The target is a peptidyl-prolyl cis-trans isomerase from Bacteroidota.

Target sequence: MKNIHLTFLFFGLLFFASCNKDDALSPTDQLKKDIQIIEEYLADNNLVADSTASGLRYIIDVEGTGNHPNLNDNVTIHYKGYYTDGEVFDQTTGSPRTFPLNNLIEGWKEGLQLFKKDGKGVLLIPSALGYGSRPPGGIRSNAVLIFDIEVVGF

Starting binder sequence: QPPFLYGGYNPESPHALENAEARLAYLKRQAAEQPESEKGEPPYSSLDGQIEDQKDFIEELRRAAQ

Every structure and outcome here comes from computer prediction, and none has been confirmed by experiment.

Q: How should a design changing the binder's Glu60 to Pro rank against the starting sequence in predicted binding?

A: Below it. Glu60, in the binder's second helix, hydrogen bonds to the side chain and backbone of the target's Thr28. With proline, no reliable binding arrangement emerges. Proline cannot make those bonds and tends to disrupt helices, and either could explain the loss.

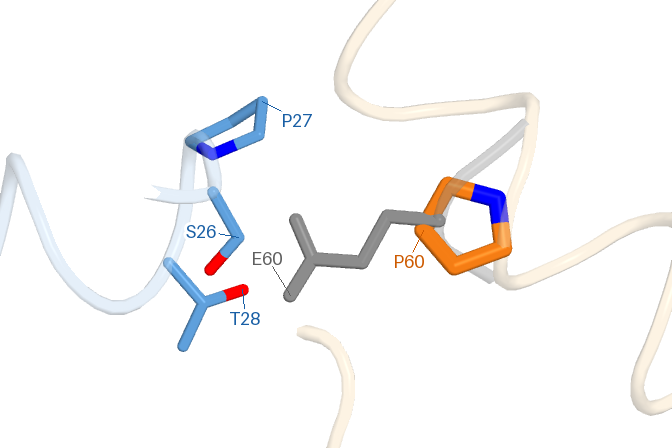
Glu60 to Pro, overlaid on the earlier pose near the target's Ser26, Pro27 and Thr28, with the old side chain gray, the new one orange and target residues blue. Only one of the repeated predictions is pictured each time, with dashes for its possible hydrogen bonds; only those that persist from model to model count as bonds in the text.

Q: Is Glu52 to Ala predicted to be beneficial, detrimental or neutral?

A: Beneficial, and this design becomes the current lead. Glutamate at this second-helix position rests against the target's Arg134 without forming a salt bridge, and alanine keeps the contact. The charge seems unnecessary, and alanine's preference for helices may help.

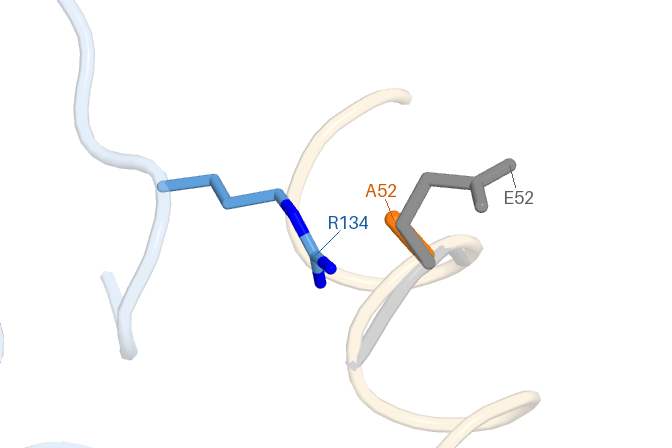
Glu52 to Ala beside the target's Arg134.

Q: Does Pro42 to Ser make a weaker or stronger predicted partner?

A: Much weaker, it appears. Pro42, in the loop between the binder's helices, lies against the target's Asp90 and Ile139. Serine adds a hydrogen bond to Asp90 but loses Ile139, the pose shifts, and the binder's Glu60 gives up a hydrogen bond to the target's Thr28. A new polar bond seems a poor trade for nonpolar contact here.

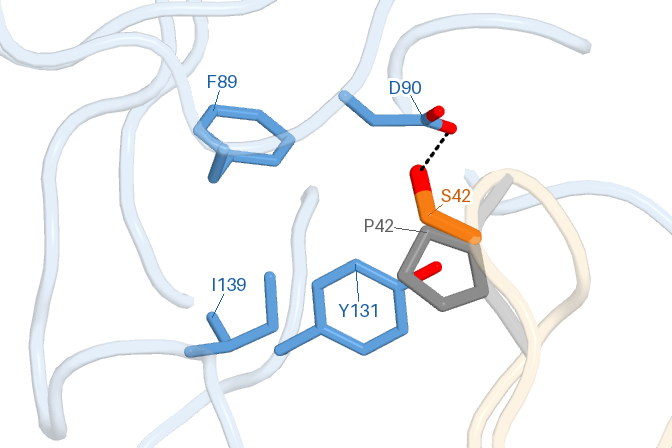
Pro42 to Ser among the target's Phe89, Asp90, Tyr131 and Ile139.

Q: Can Gln1 to Lys with Tyr44 to Arg out-bind the current lead in the prediction?

A: No, it falls far short, with no dependable pose. Gln1 only grazes the target. Tyr44, in the central loop, nestles against the target's Phe99, Asn103 and Leu104, while its backbone hydrogen bonds to Tyr131. Putting a charge in that largely nonpolar spot is the likelier problem, though the mutations are not tested separately.

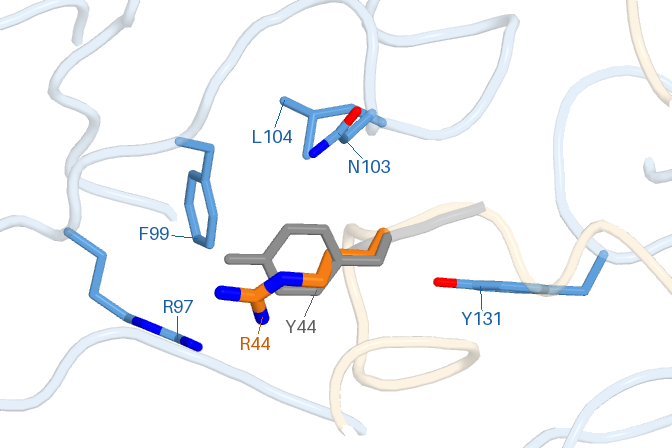
Tyr44 to Arg near the target's Phe99, Asn103, Leu104 and Tyr131.

Q: Where does a design with Tyr6 to Phe, Ser45 to Asp and Asp53 to Glu rank in predicted binding?

A: Far below the current lead, and its placement is uncertain. Tyr6 has no consistent contact to lose. Ser45 hydrogen bonds to the backbone of the target's Asn103 and Leu104, while Asp53 hydrogen bonds to the target's Ser133 and forms a salt bridge with Arg134. Added charge at 45 or extra length at 53 could upset these closely spaced bonds.

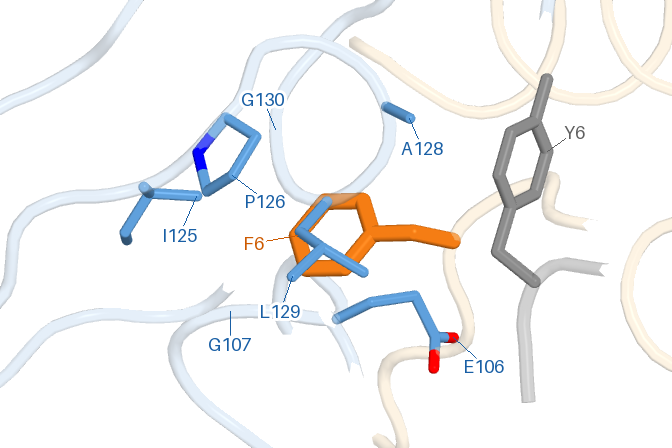
Tyr6 to Phe, overlaid on the earlier pose near the target's Glu106, Pro126 and Ala128.

Q: Which label fits the predicted effect of Tyr6 to Gln with Pro43 to Glu: beneficial, detrimental or neutral?

A: Strongly detrimental, with no convincing complex. Tyr6 lacks a regular partner, but Pro43 sits against the target's Phe99 and Trp108 and shares a backbone hydrogen bond with Ile105. A charged glutamate probably suits that aromatic pocket poorly, although the change at 6 may contribute.

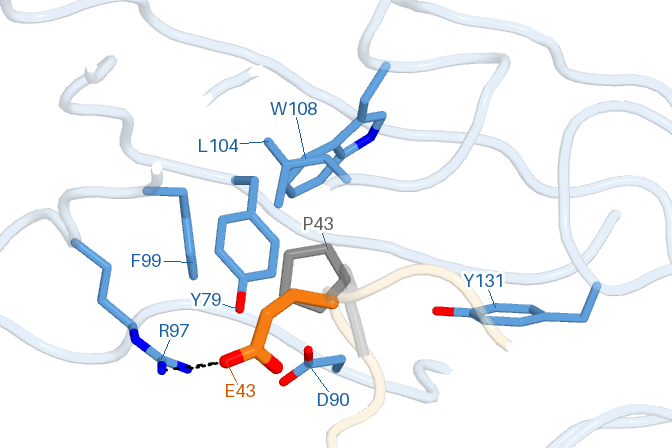
Pro43 to Glu among the target's Tyr79, Phe99, Trp108 and Tyr131.

Q: With Asp56 to Glu and Phe57 to Trp, is the binder expected to be a weaker or stronger partner?

A: Far weaker, and it has no well-defined pose. In the current lead's second helix, Asp56 forms a salt bridge with the target's Arg134, and Phe57 leans on the target's Pro27. Both mutations preserve the chemistry but add size, so crowding by either is plausible.

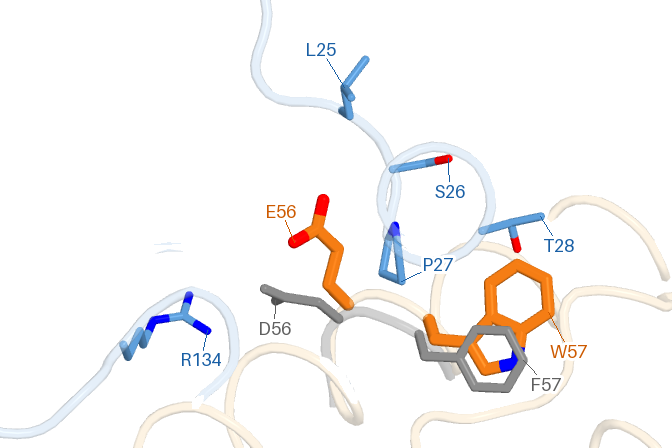
Phe57 to Trp and Asp56 to Glu, overlaid on the earlier pose near the target's Pro27, Thr28 and Arg134.

Q: Is Pro42 to Leu with Ser46 to Asn predicted to out-bind the current lead?

A: Yes, and both mutations carry forward. Leucine keeps proline's contacts with the target's Asp90 and Ile139 and also reaches Tyr131. Asparagine, like serine, touches the target's Tyr131, but adds Pro136 and a hydrogen bond to the Arg134 backbone. The binder's Pro43 also gains a backbone bond to the target's Tyr131. The loop seems to fit more fully, though neither mutation can claim sole credit.

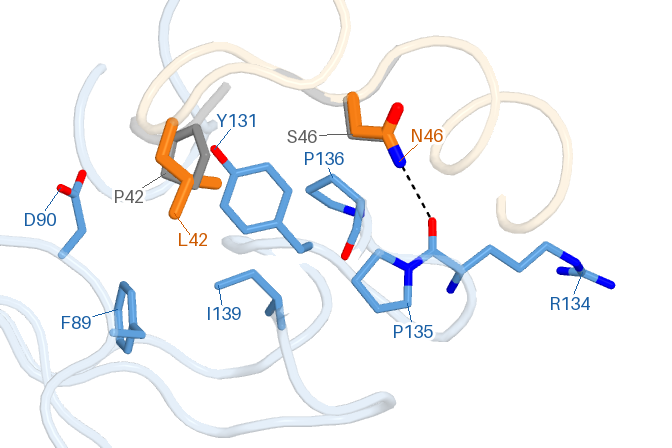
Pro42 to Leu and Ser46 to Asn near the target's Asp90, Tyr131, Arg134, Pro136 and Ile139.

Q: How should Tyr6 to Lys, Gly40 to Met and Ser45 to Tyr together rank in modelled binding?

A: Far below the current lead, with no trustworthy pose. Tyr6 just brushes the target's Glu106, and Gly40 its Pro136. Ser45 lies close against the backbone of the target's Asn103 and Leu104, where a tyrosine ring may not fit. Losing glycine's flexibility could also strain the loop.

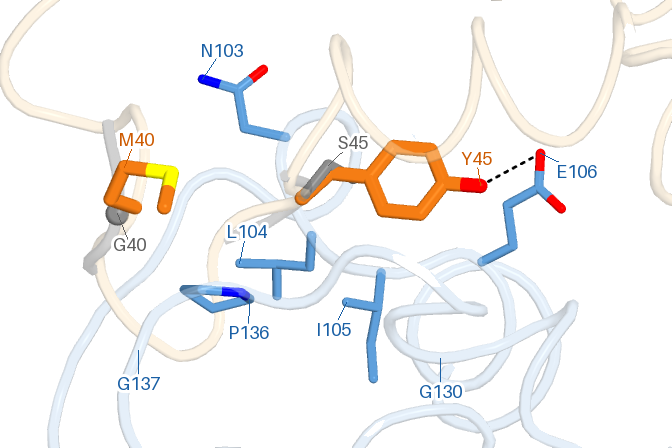
Ser45 to Tyr and Gly40 to Met near the target's Asn103, Leu104, Glu106 and Pro136.

Q: Is the computed effect of Asn10 to Asp with Gln30 to Lys beneficial, detrimental or neutral?

A: Roughly neutral, so neither is kept. Position 10 makes no lasting contact either way. In the first helix, Gln30 scarcely reaches the target's Asn102, whereas lysine hydrogen bonds to that residue's backbone and to Asn103. The binder's Tyr44 also picks up the target's Pro100. These extra contacts bring no clear net gain.

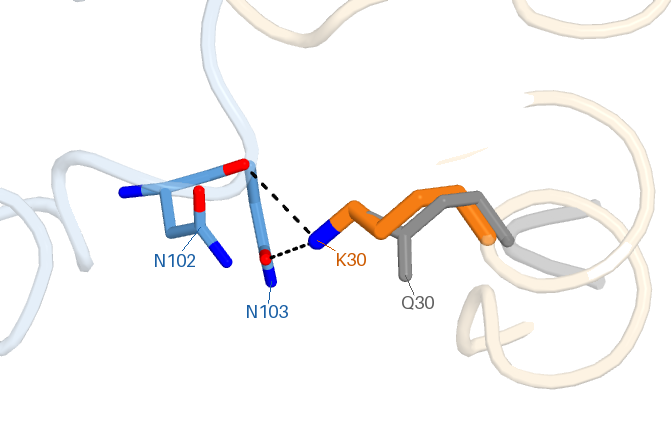
Gln30 to Lys beside the target's Asn102 and Asn103.

Q: Do Phe4 to Leu, His15 to Asn and Gln30 to Lys make a weaker or stronger predicted partner?

A: Stronger, it appears, and all three enter the current lead. Lys30 again bonds to the target's Asn102 and Asn103. Leu4 skims the target's Ser54, where phenylalanine had no regular contact, and position 15 stays unengaged. The binder's N-terminal loop rearranges its contacts: Tyr6 meets the target's Pro27, while Tyr9 leaves the target's Pro27 and Ala128 and Pro11 leaves its Thr28. Since Lys30 also appears in the preceding tie, the other mutations may matter, but the contacts do not settle how.

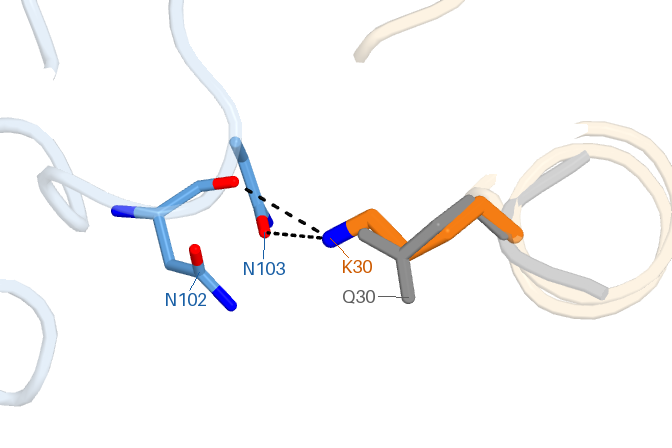
Gln30 to Lys with the target's Asn102 and Asn103.

Q: Can Pro3 to Tyr with Glu60 to Asn beat the current lead's predicted binding?

A: No, it falls well short. Tyr3 finds the target's Lys109 and Glu110, which proline did not, and the binder's Tyr9 replaces Tyr6 on the target's Pro27. But Asn60 loses glutamate's contacts with the target's Ser26, Pro27 and Thr28, and only grazes Phe15 and Phe16. The shorter, neutral side chain probably cannot hold the Thr28 anchor.

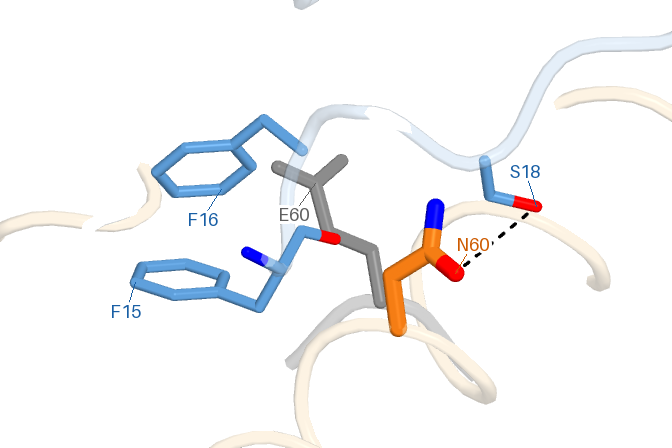
Glu60 to Asn, with the old binder overlaid on the new pose, near the target's Phe15, Phe16 and Ser18.

Q: Where does Pro43 to Ser with Glu60 to Val stand in predicted binding?

A: Far below the current lead. Ser43 retains proline's contacts with the target's Phe99, Trp108, Ile105 and Tyr131. Nearby, the binder's Leu42 and Ser45 gain contacts, while its Tyr44 loses a backbone bond to the target's Tyr131. Val60 has no polar side chain and lets go of the target's Ser26, Pro27 and Thr28. That loss is the more obvious suspect, though serine may also fill the aromatic pocket less well.

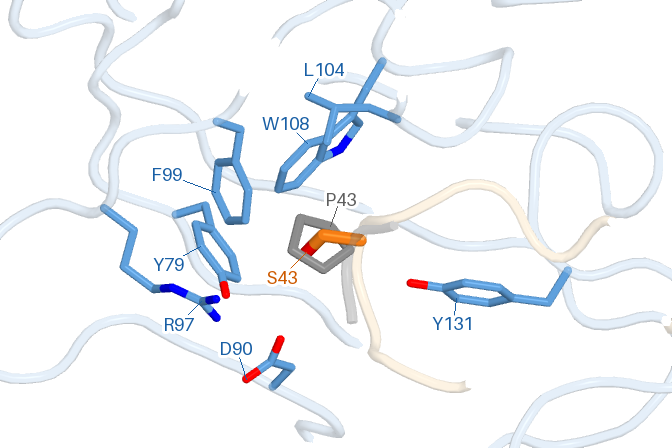
Pro43 to Ser among the target's Tyr79, Phe99, Trp108 and Tyr131.

Q: Taken together, are Pro3 to Arg, Lys30 to Ala and Asp56 to Glu predicted to be beneficial, detrimental or neutral?

A: Detrimental. Position 3 stays unengaged, and Glu56 preserves the salt bridge with the target's Arg134. Ala30 loses lysine's bonds to the target's Asn102 and Asn103, a possible cause. The binder's Tyr6 also trades the target's Pro27 for Glu110, and its Pro11 regains the target's Thr28. Because Glu56 permits a pose here, Trp57 looks more suspect in the earlier pairing.

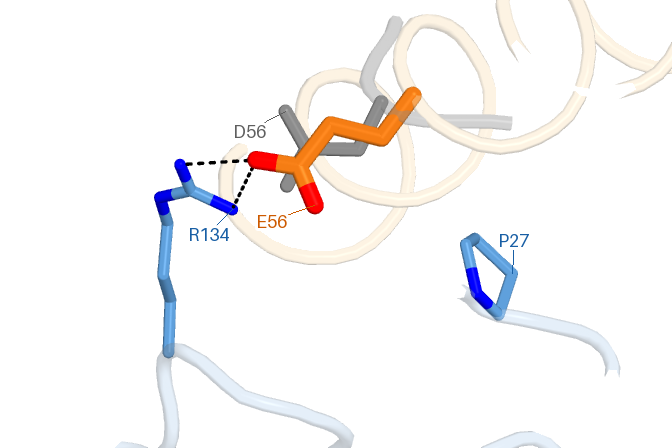
Asp56 to Glu near the target's Pro27 and Arg134.

Q: Is the Ala32 to Glu design a weaker or stronger partner in the prediction?

A: Apparently neither, and it is not kept. Neither side chain at this first-helix position engages the target, which probably explains why the added charge matters little.

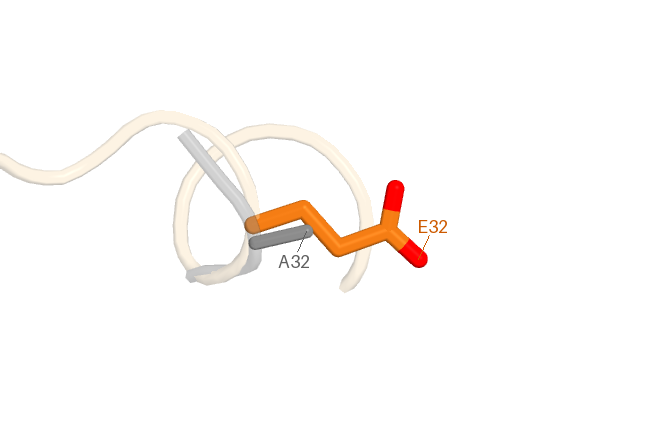
Ala32 to Glu, with no target residue close enough to be drawn.

Q: Is Tyr9 to Val with Arg23 to Lys expected to out-bind the current lead?

A: Yes, by a wide margin, and it becomes the current lead. Neither new side chain holds a steady contact, and position 23, in the first helix, actually loses its salt bridge with the target's Glu106. The gains lie elsewhere: the binder's Leu4 settles against the target's Leu31 and Ile35, and its Leu5 forms a backbone hydrogen bond with the target's Ala53. The pair may act indirectly, letting the N-terminal loop seat better.

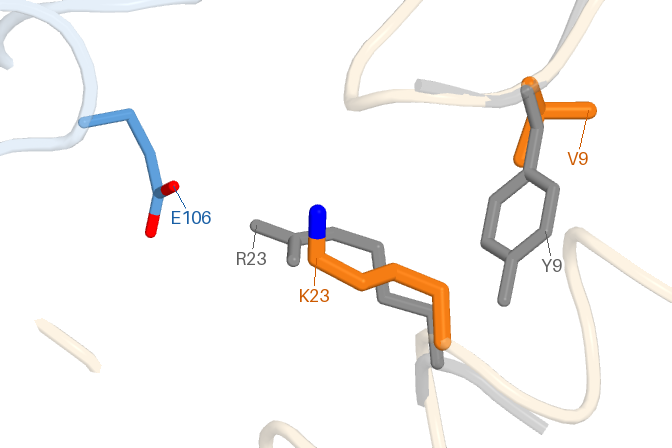
Arg23 to Lys and Tyr9 to Val, shown with the target's Glu106.

Q: How should Leu5 to Met with Ala52 to Ser rank in predicted binding?

A: About level with the current lead, which stays in place. Met5 keeps leucine's packing and backbone bond with the target's Ala53, as might be expected when a bond runs through the main chain. Ser52 still touches the target's Arg134 and adds a hydrogen bond to it, without evident net benefit.

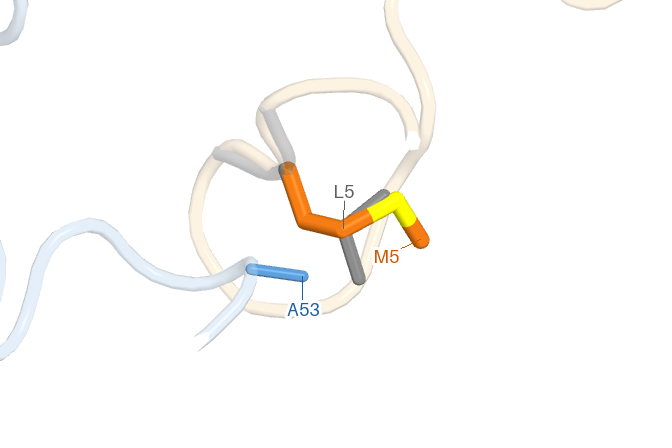
Leu5 to Met beside the target's Ala53.

The best design overall carries Phe4 to Leu, Tyr9 to Val, His15 to Asn, Arg23 to Lys, Gln30 to Lys, Pro42 to Leu, Ser46 to Asn and Glu52 to Ala. It is predicted to bind far better than the start, with a confidently modelled interface.

Final binder sequence: QPPLLYGGVNPESPNALENAEAKLAYLKRKAAEQPESEKGELPYSNLDGQIADQKDFIEELRRAAQ

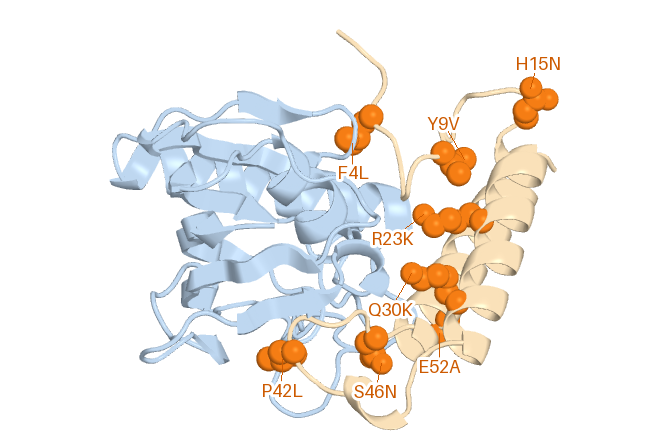
The whole final complex, with the target pale blue, the binder pale orange and side chains that differ from the start as orange spheres.

Q: What does this target want from a binder?

A: The predictions favor a closely fitting central loop. It has nonpolar Leu42 against the target's Tyr131 and Ile139, Pro43 against its Phe99 and Trp108, and aromatic Tyr44 against its Phe99 and Leu104. The binder's small Ser45 and polar Asn46 hydrogen bond to the target's backbone.

In the second helix, they favor a small residue at 52, aspartates at 53 and 56 for the target's Arg134, Phe57 on its Pro27, and Glu60 bonded to its Thr28. The binder's Lys30 reaches the target's Asn102, and its Leu4 and Tyr6 cover the nonpolar patch around the target's Leu31, while the backbone at 5 pairs with the target's Ala53.

The predictions argue against serine at 42 and against replacing Glu60. Less certainly, since these mutations come in combinations, they disfavor charge at 43 to 45 and extra bulk at 45, 53 or 57. An added hydrogen bond is no guarantee of better predicted binding.